Interviewer: The starting design is a nanobody, and its target is a DUF4166 domain-containing protein.

Target: MFVSVFDKKWEDLPKVLKKRYANRAYSDDLVIVDGNLDVHCSWLIYILKPLLKLFNVLVPHQGKNVPVSVSLLSKPDSDVVYFNRTFFFNGRKPYLFYSKMVRIKGDDVIEFMNFGIGWRMRCFYNGKKVVLQHKGYVWKLLGILVPLPLNLLIGKGYAEEEAISDNEFRMYFEIRHRLFGKIYGYDGNFIIRE

Starting nanobody: QVQLQESGGGLVQPGGSLRLSCAASGRIPRIDLMSWFRQAPGKEREFVATADGSTGRTFYADSVQGRFTVSRDNAKNTVYLQMNSLKPEDTAVYYCAIALAGGVYNVYQYWGQGTQVTVSS

In silico complex, binder last:
Amino acid sequence: MFVSVFDKKWEDLPKVLKKRYANRAYSDDLVIVDGNLDVHCSWLIYILKPLLKLFNVLVPHQGKNVPVSVSLLSKPDSDVVYFNRTFFFNGRKPYLFYSKMVRIKGDDVIEFMNFGIGWRMRCFYNGKKVVLQHKGYVWKLLGILVPLPLNLLIGKGYAEEEAISDNEFRMYFEIRHRLFGKIYGYDGNFIIRE
Amino acid sequence: QVQLQESGGGLVQPGGSLRLSCAASGRIPRIDLMSWFRQAPGKEREFVATADGSTGRTFYADSVQGRFTVSRDNAKNTVYLQMNSLKPEDTAVYYCAIALAGGVYNVYQYWGQGTQVTVSS
Repeated sequence: MFVSVFDKKWEDLPKVLKKRYANRAYSDDLVIVDGNLDVHCSWLIYILKPLLKLFNVLVPHQGKNVPVSVSLLSKPDSDVVYFNRTFFFNGRKPYLFYSKMVRIKGDDVIEFMNFGIGWRMRCFYNGKKVVLQHKGYVWKLLGILVPLPLNLLIGKGYAEEEAISDNEFRMYFEIRHRLFGKIYGYDGNFIIRE
Repeated sequence: QVQLQESGGGLVQPGGSLRLSCAASGRIPRIDLMSWFRQAPGKEREFVATADGSTGRTFYADSVQGRFTVSRDNAKNTVYLQMNSLKPEDTAVYYCAIALAGGVYNVYQYWGQGTQVTVSS
């Protein structure tokens, strides 16, 4: 899947990012990364919590150095990559966050969450970082993608990943609202699990 | 089809100890988490402890931290819960649950039938 997404830039990817993005379409590939994230929630997350739970986009807890595992699973009958994120907040049950990523065309991808609500983004390598640049929100309804004008309600997502070593990379994610600034994010390092 | 079998429940005095076991059998895909939950009469099911399969890390609810110890034998696909310094409020049906690697929209795919733990003088 991702070899086609990065296209000519695939060979330029650092070794760890080639491993992280190794999932092929129509395969049984499994990539697992383990790390720790600082998770930031603004007070606005708690006010908007019922709406945000409907979209299942956000982990509703703030924490420093939170252990996280991410499994990236391919299936032989699909071109979809499945993301299972587990957050181990201190004293609480594991928080499981499920999504799936679909390639539209070229470097245009969508990450789908509950009810067919998706984050559309451009995924590319800029020579230093993998960048996930916001292209809007969509709703998948009966096989049709409907653009959703949710930028003013939810804000715009942005993510980047950068190699640190041959087996470690940094992950950064934020949601930035036009009026309220950064309302959510996480930042930390991951290693590839053997 | 995965089957979970809990054992080790029973009646114990306050301050006593019990050790629960849960063995997974059948056609077992890669297991990500093996966890213990409990449900007291008239209450919702609550998280107790979990063991992360590949890292060996363990995580506990605040109510049992320091008293309970979860461990895992990956060769036997078995999780254990050592319960020490038991209190009457630990009285519940204890459930074993597993989460598989690469699951879809499902937190824990398989659950045991439960084993009763009663802490009473």

Numbering runs sequentially along each chain, with no antibody scheme. How does the design sit?

Designer: Every structure and outcome here is predicted by computation, with no binding measured. The nanobody lies across target strands and neighboring loops. Its Leu33, Phe47, Thr50 and Phe59 cover a patch around target Phe88 and Pro94. Its Arg30 rests against target Leu30, and its Ser54 hydrogen-bonds to target Arg193. CDR3 makes hydrogen bonds to target Asn84, Tyr98 and Met113.

Interviewer: In CDR3, the backbone of Asn106 hydrogen-bonds to target Tyr98. True or false: relative to the starting design, N106G would favor binding.

Designer: False; it is predicted to disfavor binding. The mutant has no reliable placement on the target. Glycine keeps the backbone groups but adds flexibility, which this version of the loop may not tolerate.

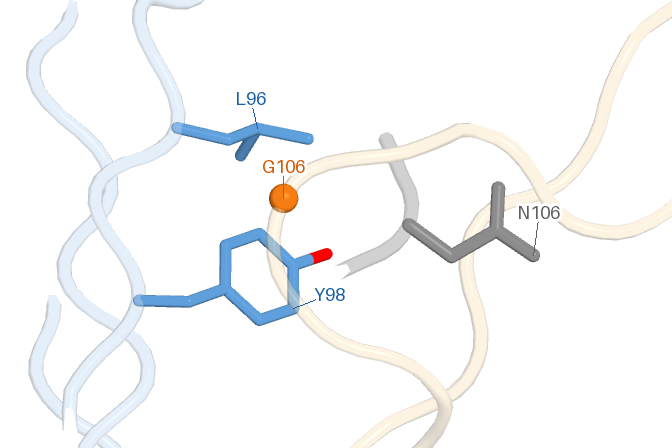
N106G laid onto the earlier pose near target Leu96 and Tyr98, with the old side chain gray, the new one orange and target residues blue. Here and below, any dashes link polar atoms that lie close in one sampled model; only those that persist from model to model count as bonds in the text.

Interviewer: Tyr108, also in CDR3, only grazes target Pro94. I'm curious whether Y108T leaves the target bound more firmly.

Designer: No, less firmly, by prediction, and the binding position becomes uncertain. So light a contact hardly explains that. The ring may help support CDR3 itself.

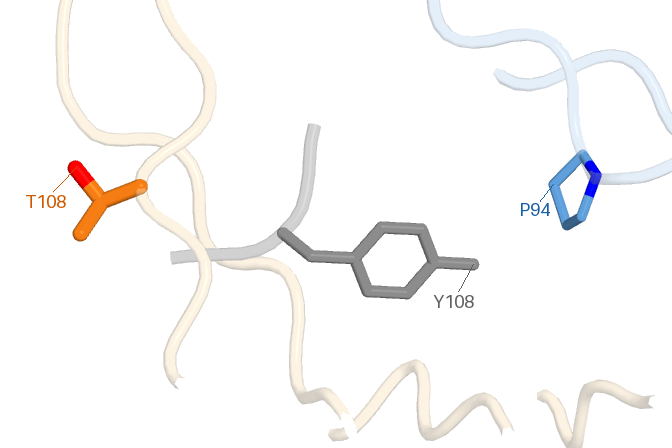
Y108T laid onto the earlier pose, with target Pro94.

Interviewer: Thr55 in CDR2 brushes target Asp34 and Arg193. Rate T55S as positive, negative, or null for affinity.

Designer: Positive, most likely, in the prediction, so it becomes the running best. Ser55 brushes only target Arg193. Binder Arg30 is no longer close to that arginine, while binder Val104 loses contact with target Tyr82. Dropping a methyl group may allow a shift that eases repulsion between the positive charges.

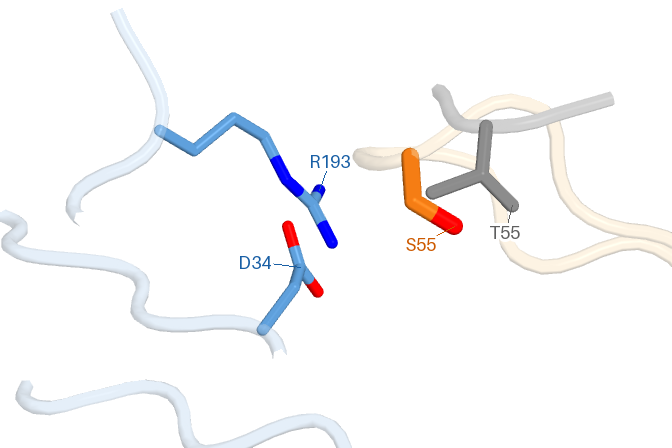
T55S with target Asp34 and Arg193.

Interviewer: Arg57 in CDR2 forms a salt bridge with target Asp34. Could R57L weaken the interaction?

Designer: Yes, it is predicted to weaken it, and no dependable complex emerges. Leucine offers neither charge nor side-chain hydrogen bonds, so it probably leaves this polar spot without a partner.

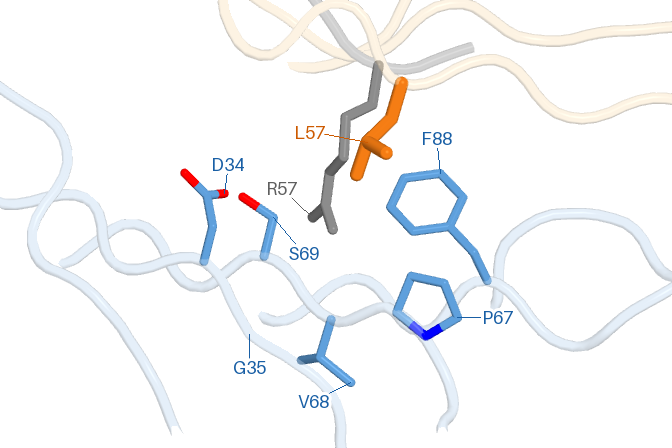
R57L with target Asp34, Val68 and Ser69.

Interviewer: Gln109 in CDR3 has no consistent contact with the target. Evaluate the effect of Q109I on affinity.

Designer: Predicted affinity decreases sharply, and the nanobody's position is unresolved. The contacts don't explain it. Perhaps a branched, hydrophobic side chain disturbs the base of the loop.

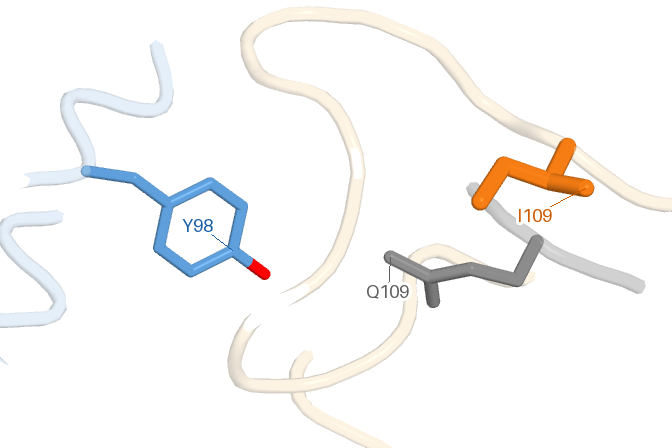
Q109I with target Tyr98.

Interviewer: Back to binder Tyr108 and its glancing contact with target Pro94. Does Y108I compromise recognition?

Designer: Yes, predicted recognition is compromised, with no trustworthy placement. Polar threonine and hydrophobic isoleucine both fall short, which suggests that the tyrosine's size or shape matters, or that branching near the backbone fits poorly.

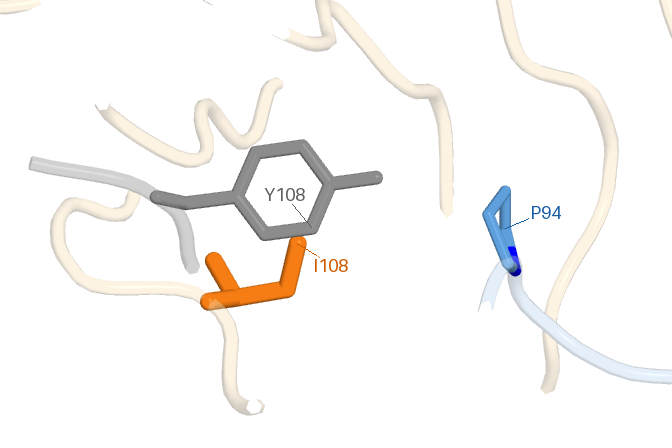
Y108I with target Pro94.

Interviewer: Gly103 in CDR3 now lightly touches target Tyr82, Asn84 and Tyr98. True or false: relative to the running best, G103L would favor binding.

Designer: False; it is expected to disfavor binding. Leu103 does lie against target Tyr82, and binder Tyr105 gains contact with target Asn56. Those additions may come at the cost of a backbone shape that glycine adopts more easily.

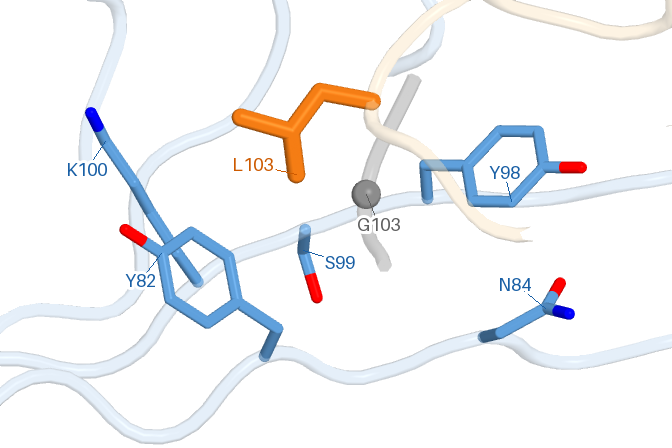
G103L with target Tyr82, Asn84 and Tyr98.

Interviewer: Binder Arg57 still pairs with target Asp34. I'd appreciate your insight on whether R57N holds the target more firmly.

Designer: No, much less firmly, according to the prediction, which settles on no clear arrangement. Asparagine can hydrogen-bond, but it is short and neutral, so polarity alone seems insufficient.

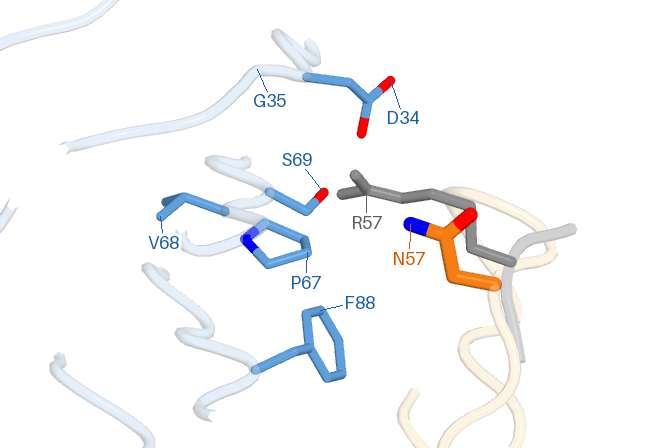
R57N with target Asp34, Val68 and Ser69.

Interviewer: Tyr105 in CDR3 now just skims target Tyr98. Rate Y105N as positive, negative, or null.

Designer: Positive, most likely, for predicted affinity, and it joins T55S in the running best. Asn105 nestles against target Asn56, Phe97 and Tyr98, and hydrogen-bonds to the Tyr98 backbone. Binder Asp32 gains a hydrogen bond to target Tyr98, binder Arg30 reaches target Leu73, and binder Asn106 meets target Tyr95. The smaller amide plausibly lets the loop settle closer to the strand.

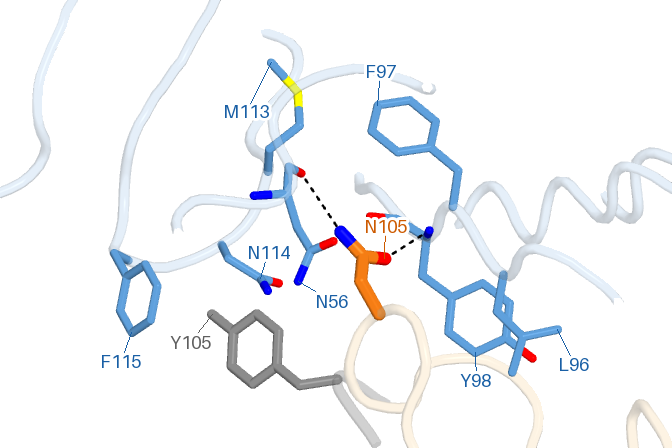
Y105N with target Asn56, Phe97 and Tyr98.

Interviewer: Binder Asn106 now rests against target Tyr95 and hydrogen-bonds to it. It also bonds to the backbone of target Leu96, partly through its own backbone. Could N106G weaken the interaction here?

Designer: Yes, it is predicted to weaken it greatly, leaving no credible docked position. In this setting, the side chain probably helps hold the loop in place.

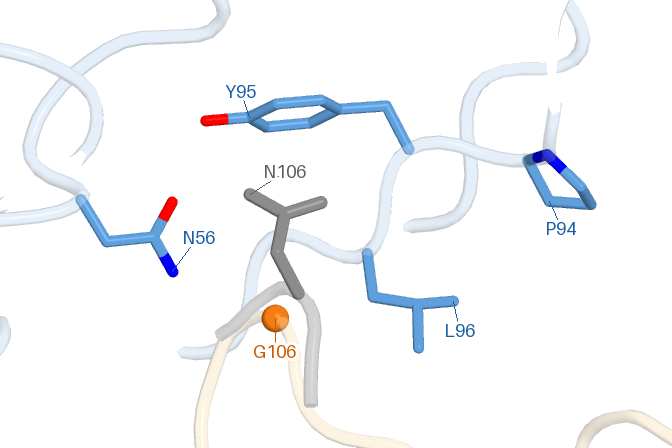
N106G with target Tyr95 and Leu96.

Interviewer: Thr50 in CDR2 sits against target Phe88 and Pro94. Evaluate the effect of T50Y on affinity.

Designer: Computed affinity decreases steeply, and the fit becomes uncertain. Threonine already fills this contact, so a large ring probably crowds it.

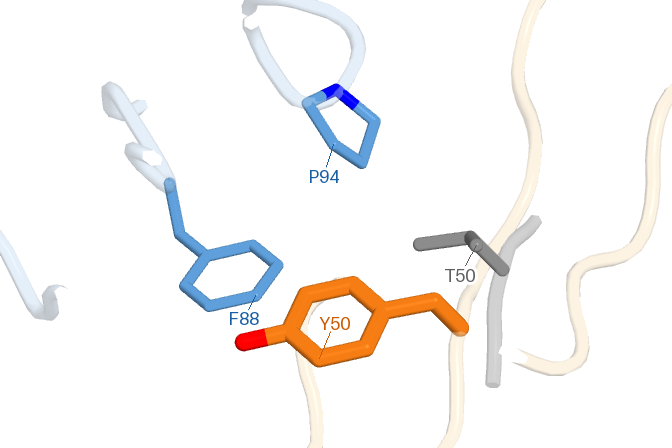
T50Y with target Phe88 and Pro94.

Interviewer: In the running best, binder Arg57 now hydrogen-bonds to the backbone of target Val68. Does R57S compromise recognition?

Designer: Yes, recognition is severely compromised in the prediction, with no stable placement. Serine has a hydroxyl but is presumably too short to reach that strand.

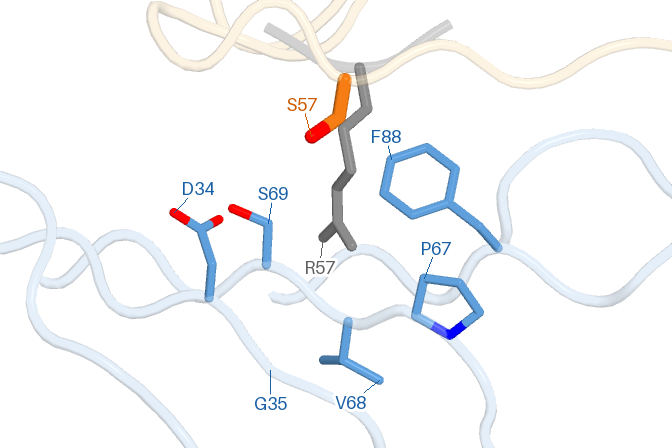
R57S with target Asp34, Val68 and Ser69.

Interviewer: Given that same bond from binder Arg57 to target Val68, true or false: R57L would now favor binding.

Designer: False; it is predicted to disfavor binding strongly, again without a reliable complex. Leucine supplies some bulk, but apparently cannot substitute for arginine's polar tip.

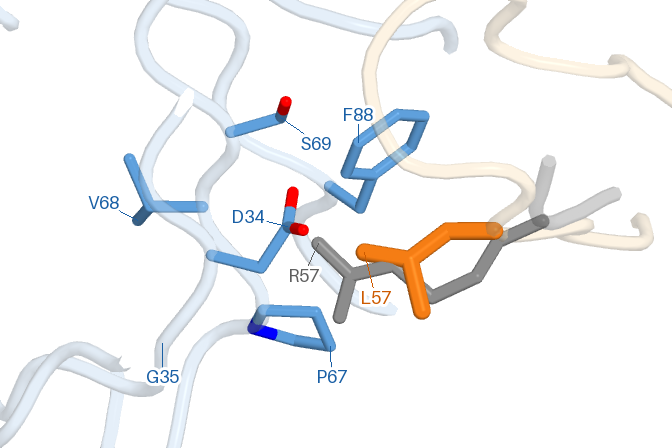
R57L with target Asp34, Val68 and Ser69.

Interviewer: I'm curious whether R57G, removing the side chain that reaches target Val68, leaves the target bound more firmly.

Designer: No, far less firmly, by prediction, and the docking is unclear. Taken together, the changes here suggest a need for arginine's length and charged, hydrogen-bonding end.

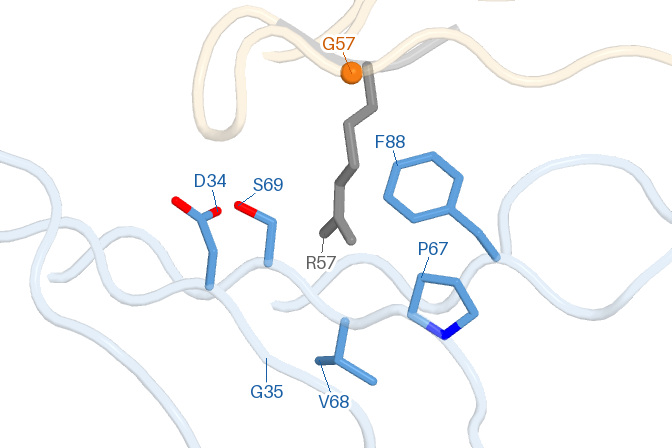
R57G with target Asp34, Val68 and Ser69.

Interviewer: Ala101 in CDR3 makes faint contact with target Leu73 and Asn84. Rate A101L as positive, negative, or null.

Designer: Positive, most likely, for modelled affinity, and the running best takes it up. Leu101 lies against target Leu30 and Asn84. Binder Leu33 loses contact with target Leu96, and binder Asn105 with target Phe97. The larger hydrophobic side chain probably covers enough of the strand surface to outweigh those losses.

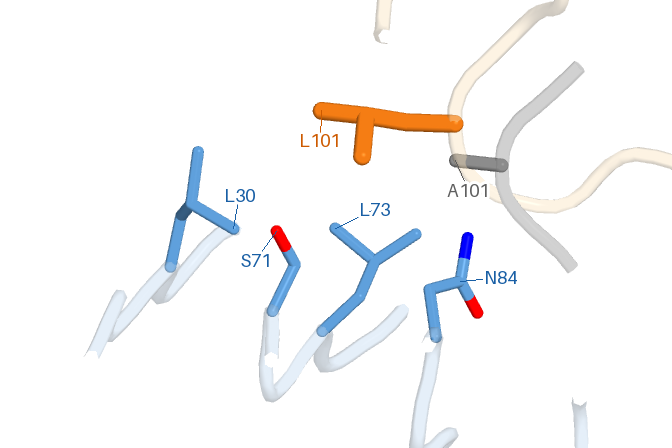
A101L with target Leu30, Leu73 and Asn84.

Interviewer: Binder Asn106 still touches target Tyr95 and makes its bonds to the backbone of target Leu96. Could N106G weaken the interaction now?

Designer: Unlikely; it is predicted to strengthen it, and this mutant becomes the running best. Gly106 keeps the backbone-to-backbone bond with target Leu96. Binder Asp32 trades a hydrogen bond to target Thr86 for one to Asn84, which the backbone of binder Leu100 also engages. Binder Asn105 gains a bond to the backbone of target Asn56. Only A101L separates this from the previous N106G mutant, so the leucine may anchor the loop enough for flexibility to become useful.

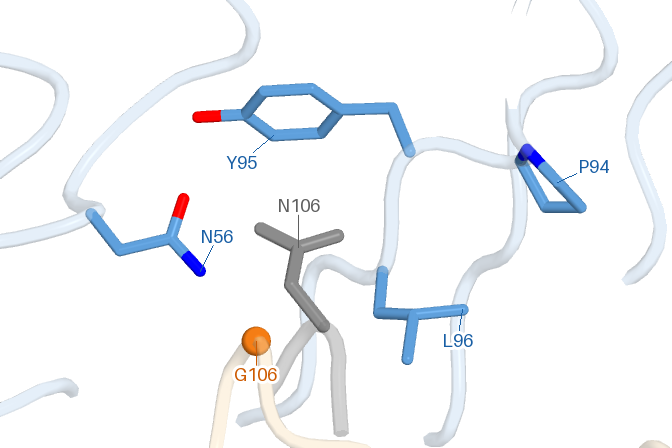
N106G with target Tyr95 and Leu96.

Interviewer: Asp52 in CDR2 touches target Phe88 and forms a salt bridge with target Arg193, but lies near the like-charged target Asp34. Evaluate the effect of D52N on affinity.

Designer: There is no discernible effect on predicted affinity, so the running best keeps aspartate. Asn52 only grazes target Ser69. Binder Asp32 loses its bond to target Asn84, and binder Leu33 its contacts with target Phe88 and Pro94. Relief from repulsion may roughly offset the lost attractions.

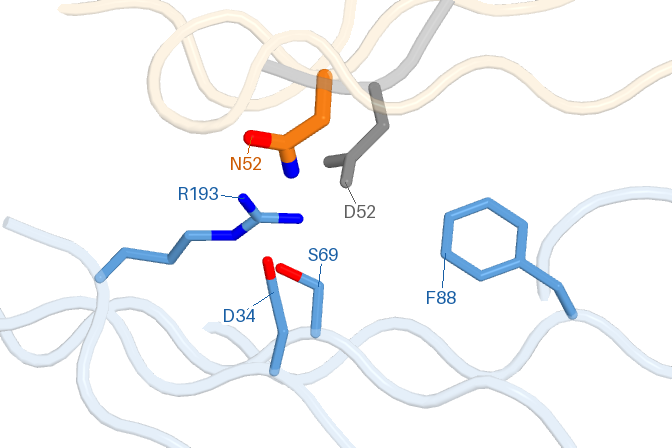
D52N with target Asp34, Ser69 and Arg193.

Interviewer: Which design is best overall?

Designer: The one carrying T55S/A101L/Y105N/N106G. It is predicted to bind far better than the start, and its interface is modelled with confidence.

Final nanobody: QVQLQESGGGLVQPGGSLRLSCAASGRIPRIDLMSWFRQAPGKEREFVATADGSSGRTFYADSVQGRFTVSRDNAKNTVYLQMNSLKPEDTAVYYCAIALLGGVNGVYQYWGQGTQVTVSS

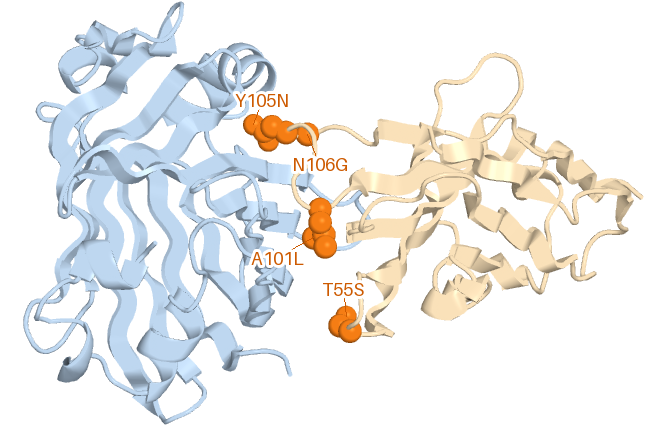
The whole final complex, with the target pale blue, the binder pale orange and side chains that differ from the start as orange spheres.

Interviewer: What does this target want from a binder?

Designer: The predictions favor a close-fitting cover for target Phe88 and Pro94, supplied by binder Leu33, Phe47, Thr50 and Phe59, with position 50 kept compact. They favor a long, positive arginine at binder position 57, which pairs with target Asp34 in the final design. Beside target Arg193, binder Ser54 donates or accepts a hydrogen bond, serine is preferred to threonine at 55, and 52 accepts aspartate or asparagine.

Along the target's strands, they favor a hydrophobic leucine at binder position 101 against target Leu30, and a small amide at 105 bonding to target Asn56, Tyr98 and Asn114. Binder Asp32 adds hydrogen bonds to target Asn84 and Tyr98. Glycine at binder position 106 pairs with the backbone of target Leu96, but is favored only once Leu101 is present.

In the binder, the predictions argue against shorter, neutral residues at 57, tyrosine at 50, leucine at 103, and the branched replacements tried for Tyr108 and Gln109, even though those last two residues have little or no target contact when changed.